# Substitutions in a minibinder against a DsbD N-terminal domain protein

The binder covers a patch of loops and neighbouring strands where hydrophobic side chains lie among charged and polar ones. This surface belongs to a bacterial thiol:disulfide interchange protein DsbD N-terminal domain-containing protein. All structures and binding effects here are computed, not measured.

Target sequence: MKQVFFSLALLITVATAQAQAANPVSWAFSSKKISGNVYEVKMTATMQNGWHLYAQTQPKDAIAIPTTFEFAKNPLVQYDGKVKETGKLEKFVDNDLGVSANQYSKQVVFTQKVVLKGKAASNVSGNVTYQTCDDKKCLPPKTVSFNVALK

Starting binder, 71 residues: GKSHGEIVYEEFKKKGSESEKIKLLLERVRNINSDYTDDDFELIEKTIKQLPPQKVRWQLLGRLREAREAQ

Backbone model:
Amino acid sequence: MKQVFFSLALLITVATAQAQAANPVSWAFSSKKISGNVYEVKMTATMQNGWHLYAQTQPKDAIAIPTTFEFAKNPLVQYDGKVKETGKLEKFVDNDLGVSANQYSKQVVFTQKVVLKGKAASNVSGNVTYQTCDDKKCLPPKTVSFNVALK
Amino acid sequence: GKSHGEIVYEEFKKKGSESEKIKLLLERVRNINSDYTDDDFELIEKTIKQLPPQKVRWQLLGRLREAREAQ
């Protein structure tokens, strides 16, 4: 009976290894009411150790693909200002190659202020396109769709 | 004369070190303009792929694709 339990635990470890190989970046999407009809949409990226994500704004000598947001039009929603970033900004520089980048490790939070028009319930939908790299390689760019209820 | 892609390929072949090849490709990919054709993009992609697998190779290919799609 105890040896069967060991075999089951090994099968669980194999399953988790496959999940890690698929994507070192996870996304979470939420909202909160700030006041009245003003909401903040929160888009959080969490990176596995050794992996990083690129800021929306890059220096001129960057070659990295920046993170970009695209919000769907919604007649009930007004987007107020730019997507803001919260995290420990890392300024990467390679003087030998003449390359620099603005990037985040571990976690970065993107926030968008929105104004809900009228009293009807609504949502914010869109997508984020990003590329993640470690020190040696990059994965292909990915697009993640989101749909967040304003509440 | 020579196409943009042919110029990049010929300059790449003349560079003596991998570092110099990468610097050439960084400069050329950052300065792609509207005069580049599909044949130019394909030859530059083939040229970049002669680099061994590494982070900057992936970044060059991504930027090249972005520039091609913007045409």

Each candidate is compared with the template, the best design so far.

## 1. W58->D

Binder W58, in helix 4, rests against target C138. Does W58->D make a better binder?

Yes, a far better one is predicted, and it becomes the template. D58 still touches C138 and adds a hydrogen bond to its backbone, which probably suits a small polar group better than a bulky ring.

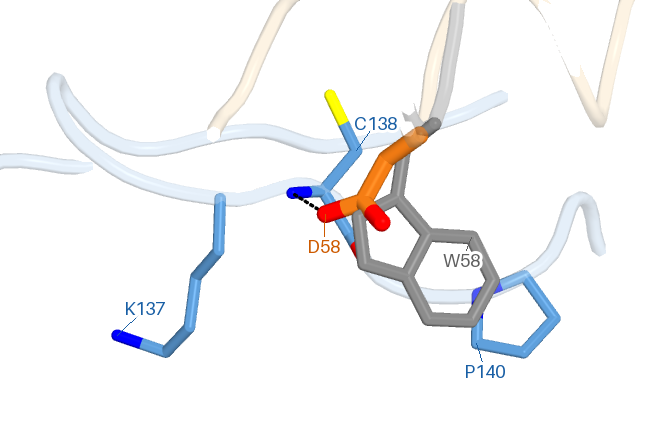
W58->D beside target K137, C138 and P140, with the old side chain gray, the new one orange and the target blue. Only one of the repeated predictions is pictured each time, with dashes for its possible hydrogen bonds; the text follows the consensus of the predictions, so the two can differ.

## 2. Q54->M

Binder Q54, in helix 4, grazes target K136. Is Q54->M likely to improve, impair or maintain binding?

Predicted binding is maintained, and the template stays. Methionine also only brushes K136, apparently too lightly to matter.

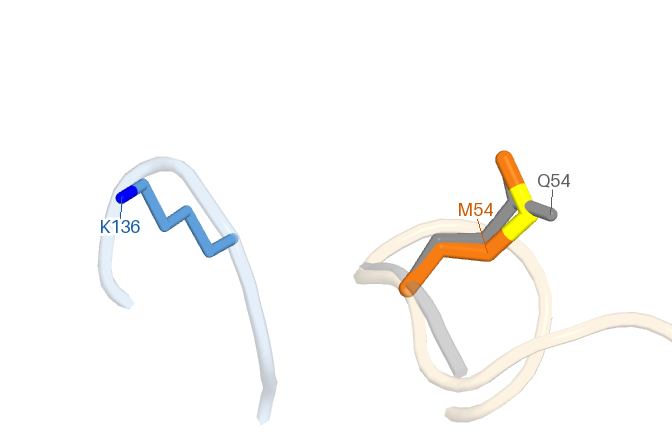
Q54->M beside target K136.

## 3. S19->E + L60->E

Binder S19, in helix 2, skims target D96 and L97, while L60, in helix 4, leans on target I63. Does S19->E + L60->E help, hurt or do neither?

It hurts predicted binding greatly and is dropped. E19 brings like charge near D96, and E60 scarcely reaches I63. Repulsion, lost hydrophobic contact or both could be responsible.

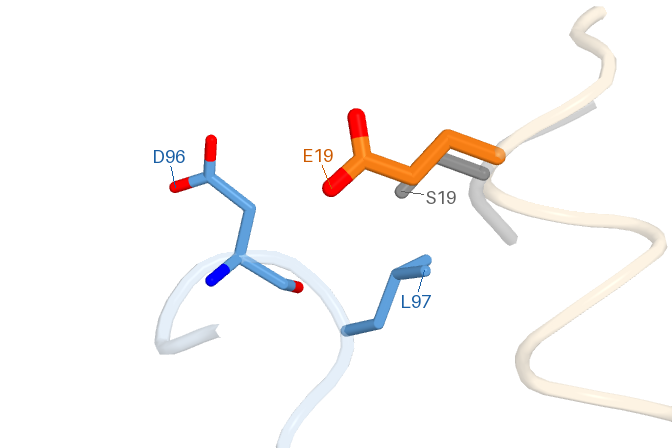
S19->E beside target D96 and L97.

## 4. K55->G + Q59->Y

In helix 4, binder K55 touches target C133, D135 and K136, with a backbone-to-backbone hydrogen bond to K136. Binder Q59 hydrogen-bonds to target Y54 and touches I63 and C138. Is K55->G + Q59->Y beneficial, detrimental or neutral?

The pair is predicted to be strongly detrimental and is discarded. No reliable bound arrangement emerges. Glycine may loosen the helix, or tyrosine may crowd the interface.

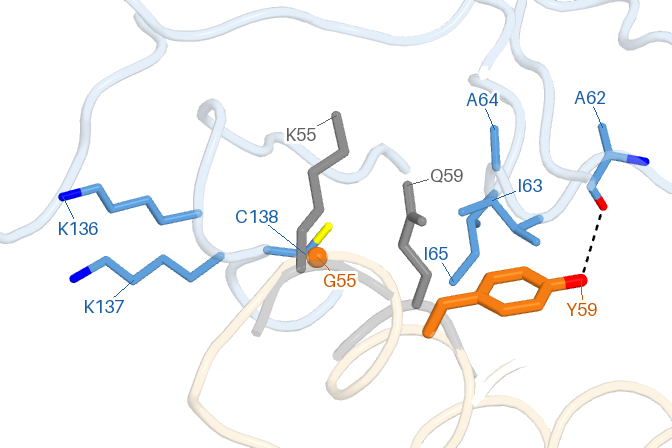
K55->G + Q59->Y near target I63, A64, K136 and C138.

## 5. Y9->L

Binder Y9, in helix 1, has no lasting target contact. Does Y9->L favor or disfavor complex formation?

Neither is predicted, so the template stands. Leucine likewise makes no steady contact, suggesting a position outside the interface.

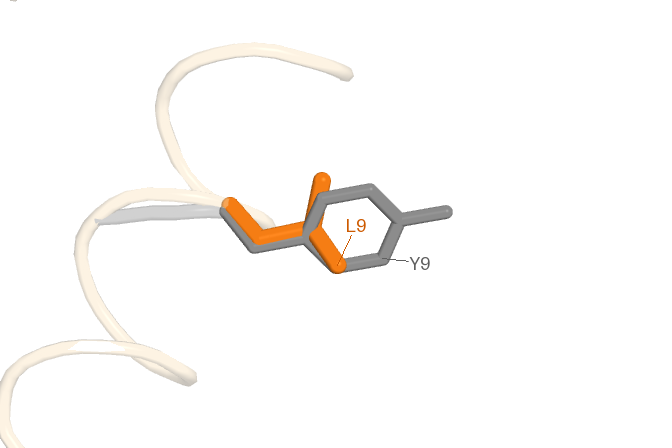
Y9->L, with no target residue near enough to draw.

## 6. D58->S

Binder D58 touches target C138 and hydrogen-bonds to its backbone. Does D58->S make a better binder?

No, a far worse one is predicted, and D58 stays. Serine keeps both interactions, so these contacts do not explain the loss. Aspartate's negative charge may matter near target K136 and K137.

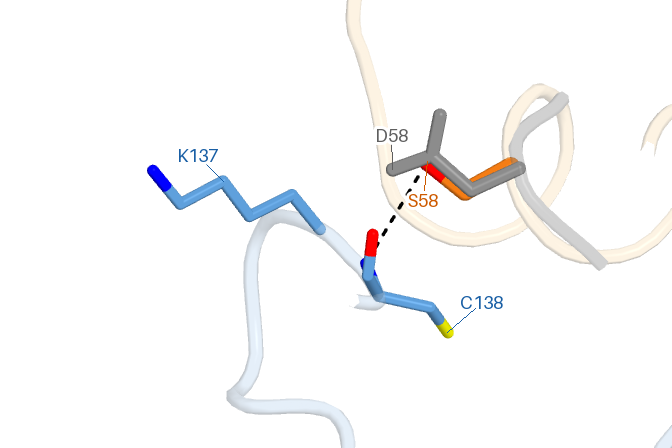
D58->S beside target K137 and C138.

## 7. Q59->K

Binder Q59 sits against target I63 and C138, hydrogen-bonded to Y54. Should Q59->K improve, impair or maintain binding?

It severely impairs predicted binding and is rejected. The binder cannot be placed with confidence, perhaps because this partly hydrophobic spot tolerates a positive charge poorly.

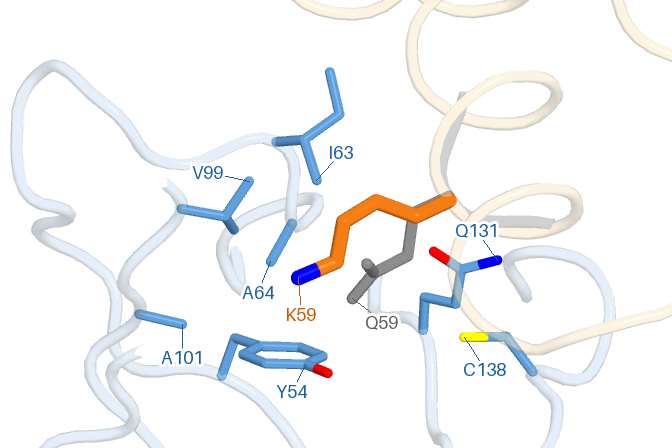
Q59->K laid onto the template's pose, near target Y54, I63, Q131 and C138.

## 8. Q54->E

Binder Q54 lightly touches target K136. Is Q54->E a help, a hindrance or neutral?

It hinders predicted binding, so Q54 remains. Glutamate still only grazes K136 despite their opposite charges. Binder K55 loses its contact with target D135, which may contribute.

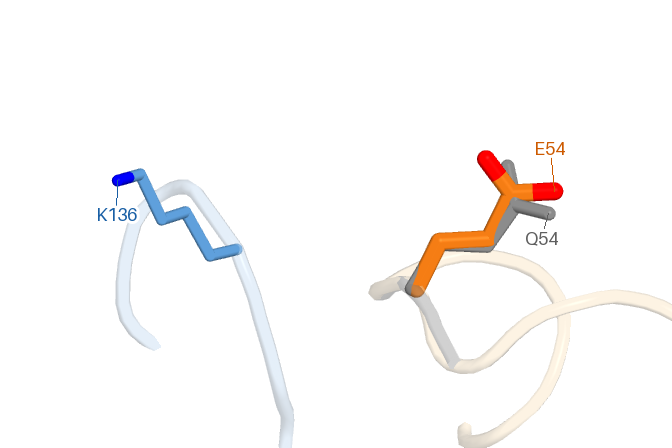
Q54->E beside target K136.

## 9. L26->N + R65->E

Binder L26, in helix 2, lies against target I63 and V99, while R65, in helix 4, brushes target P141. Which describes L26->N + R65->E: beneficial, detrimental or neutral?

The prediction is beneficial, and both substitutions enter the template. N26 keeps touching I63 and hydrogen-bonds to the target's D61 backbone, while E65 has no stable contact. Binder R63 gains target I65 and a bond to the A62 backbone, and binder K55 gains target C138. Binder I22 and K23 release target L97, and K23 loses its bond to target D96. The new backbone bonds may outweigh these losses, though neither substitution can be credited alone.

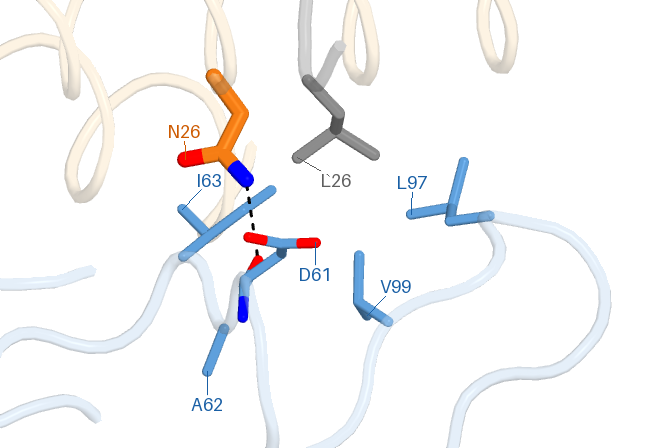
L26->N among target D61, A62, I63, L97 and V99.

## 10. E66->N

Binder E66, in helix 4, contacts target I65. Is complex formation favored or disfavored by E66->N?

It is predicted to be favored, and this candidate becomes the template. N66 rests on target P141. The backbone of binder D58 gains a hydrogen bond to target Q131, while binder R63 loses its packing against target I63. An uncharged residue plausibly suits this nonpolar patch better.

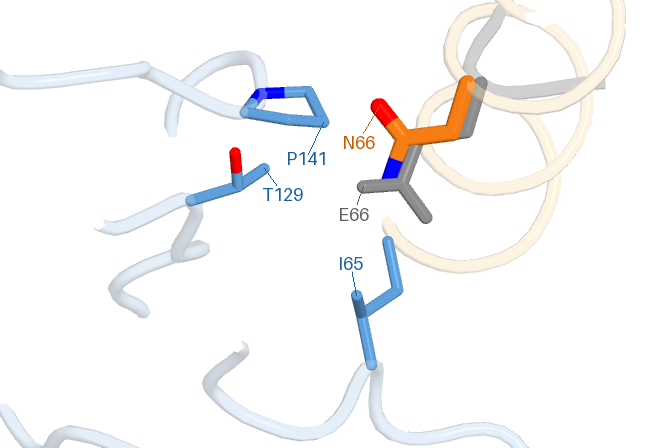
E66->N near target I65, T129 and P141.

## 11. K23->W

In this template, binder K23 in helix 2 touches target L97. Does K23->W make a better binder?

No, predicted binding is about the same, and K23 stays. Tryptophan reaches target D61, I63 and V99 and hydrogen-bonds to the L97 backbone. The contacts do not explain why this brings no gain.

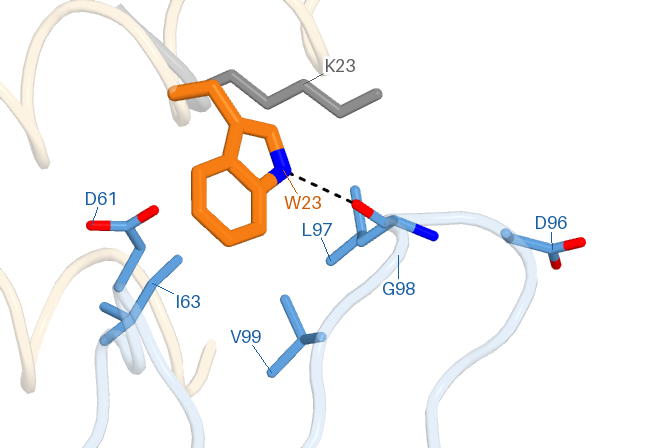
K23->W among target D61, I63, L97 and V99.

## 12. E65->M

Binder E65 now skims target P140 and P141. Will E65->M improve, impair or maintain binding?

It is expected to maintain binding, and the template is unchanged. Methionine hardly meets P141, so the position seems peripheral.

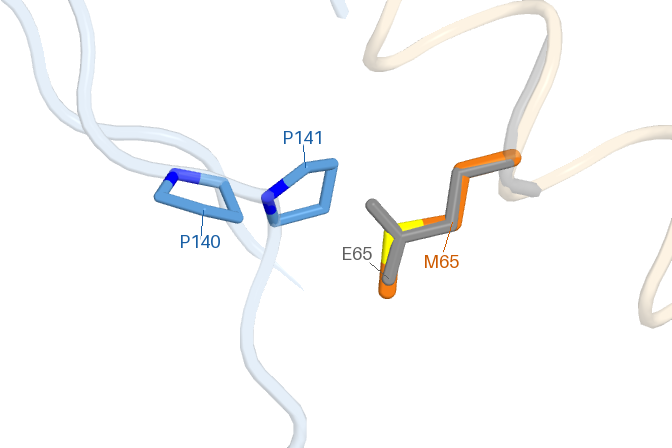
E65->M beside target P140 and P141.

## 13. D58->E

Binder D58 touches target C138 and bonds to its backbone, while its own backbone bonds to target Q131. Does D58->E help, hurt or change nothing?

It badly hurts predicted binding and is dropped. E58 keeps the C138 interactions and touches target K137, and binder K55 gains a bond to the target's D134 backbone, but the Q131 bond disappears. With charge unchanged, the extra length is the likely problem.

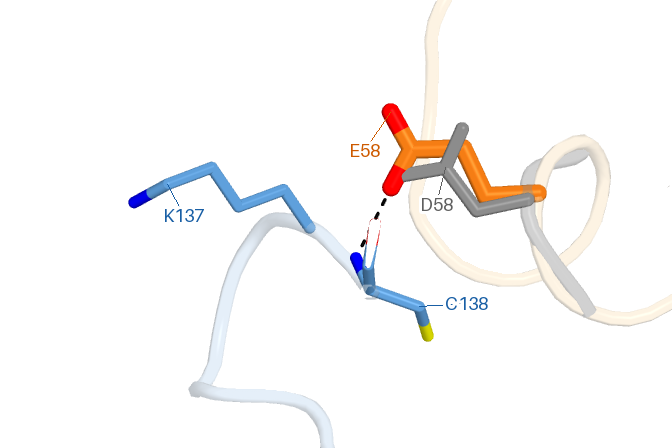
D58->E beside target K137 and C138.

## 14. D58->T

Binder D58 engages target Q131 and C138 as before. Is D58->T beneficial, detrimental or neutral?

It is computed to be highly detrimental, so D58 remains. Threonine holds C138 but loses Q131. New hydrogen bonds from binder S19 to the target's L97 backbone, and from binder K55 to target H52 and Y54, do not compensate. Position 58 appears to need both shortness and negative charge.

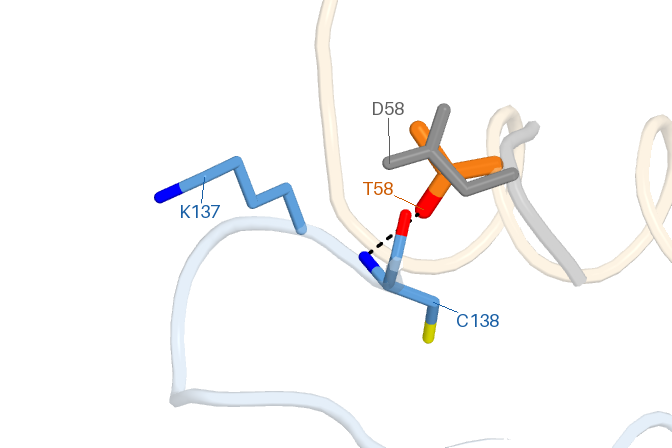
D58->T beside target K137 and C138.

## 15. P53->N + N66->L

Binder P53, in a loop, has no steady target contact, and binder N66 rests on target P141. Does P53->N + N66->L favor or disfavor the complex?

The prediction favors it, and both substitutions join the template. N53 grazes target L97, while L66 spans target I65, T129 and P141. Binder E18 and S19 gain target L97, binder I22 gains target I63, and binder R30 stops leaning on target D61. Leucine plausibly covers the nonpolar patch better, but its effect is not isolated.

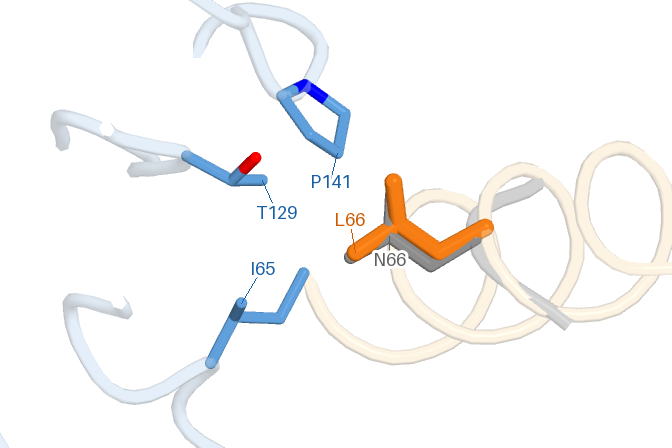
N66->L near target I65, T129 and P141.

## 16. Q59->M

Binder Q59 hydrogen-bonds to target Y54 and touches I63 and C138. Does Q59->M make a better binder?

No, predicted binding is much the same, and Q59 stays. Methionine lies on target I63 and A64 without the Y54 bond, and several nearby contacts shift. Hydrophobic contact may make up for that bond.

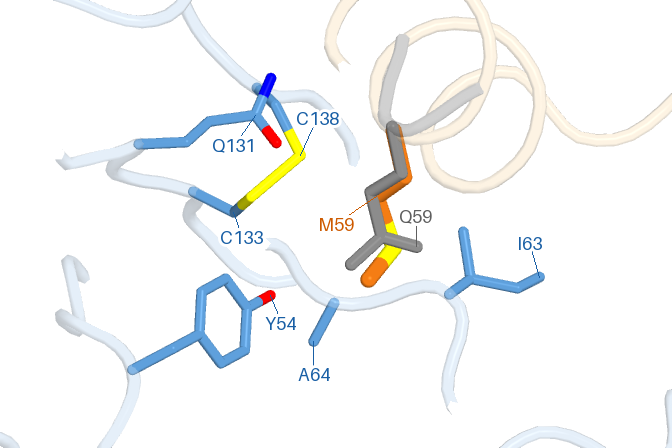
Q59->M among target Y54, I63, A64 and C138.

## What the target wants

The best design is candidate 15, predicted to bind far better than the start. It carries L26->N + P53->N + W58->D + R65->E + E66->L.

Final sequence: GKSHGEIVYEEFKKKGSESEKIKLLNERVRNINSDYTDDDFELIEKTIKQLPNQKVRDQLLGRLELAREAQ

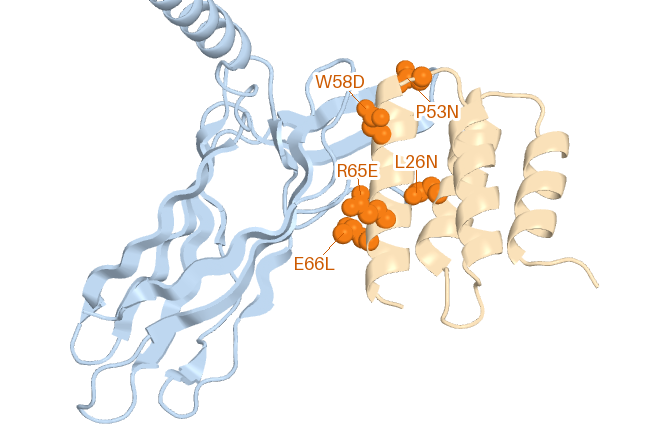
The final complex, with the target pale blue, the binder pale orange and side chains that differ from the start as orange spheres.

The predictions favor an interface carried by binder helix 4 and supported by helix 2. The sharpest preference is for a short, acidic aspartate at binder position 58, against the target's C138 backbone. Binder position 59 accepts a flexible, uncharged glutamine or methionine.

The favored design also keeps binder K55 along target C133 to C138, and hydrophobic binder I22, V56 and L60 around target I63. Binder N26, R30 and R63 donate hydrogen bonds to the target backbone from D61 to A64. An uncharged residue suits binder position 66 near target P141, although the evidence for L66, like that for N26, comes from paired substitutions.

The predictions argue against tryptophan, serine, threonine or glutamate at binder position 58, lysine at 59 and glutamate at 54, as well as the pairs S19->E + L60->E and K55->G + Q59->Y.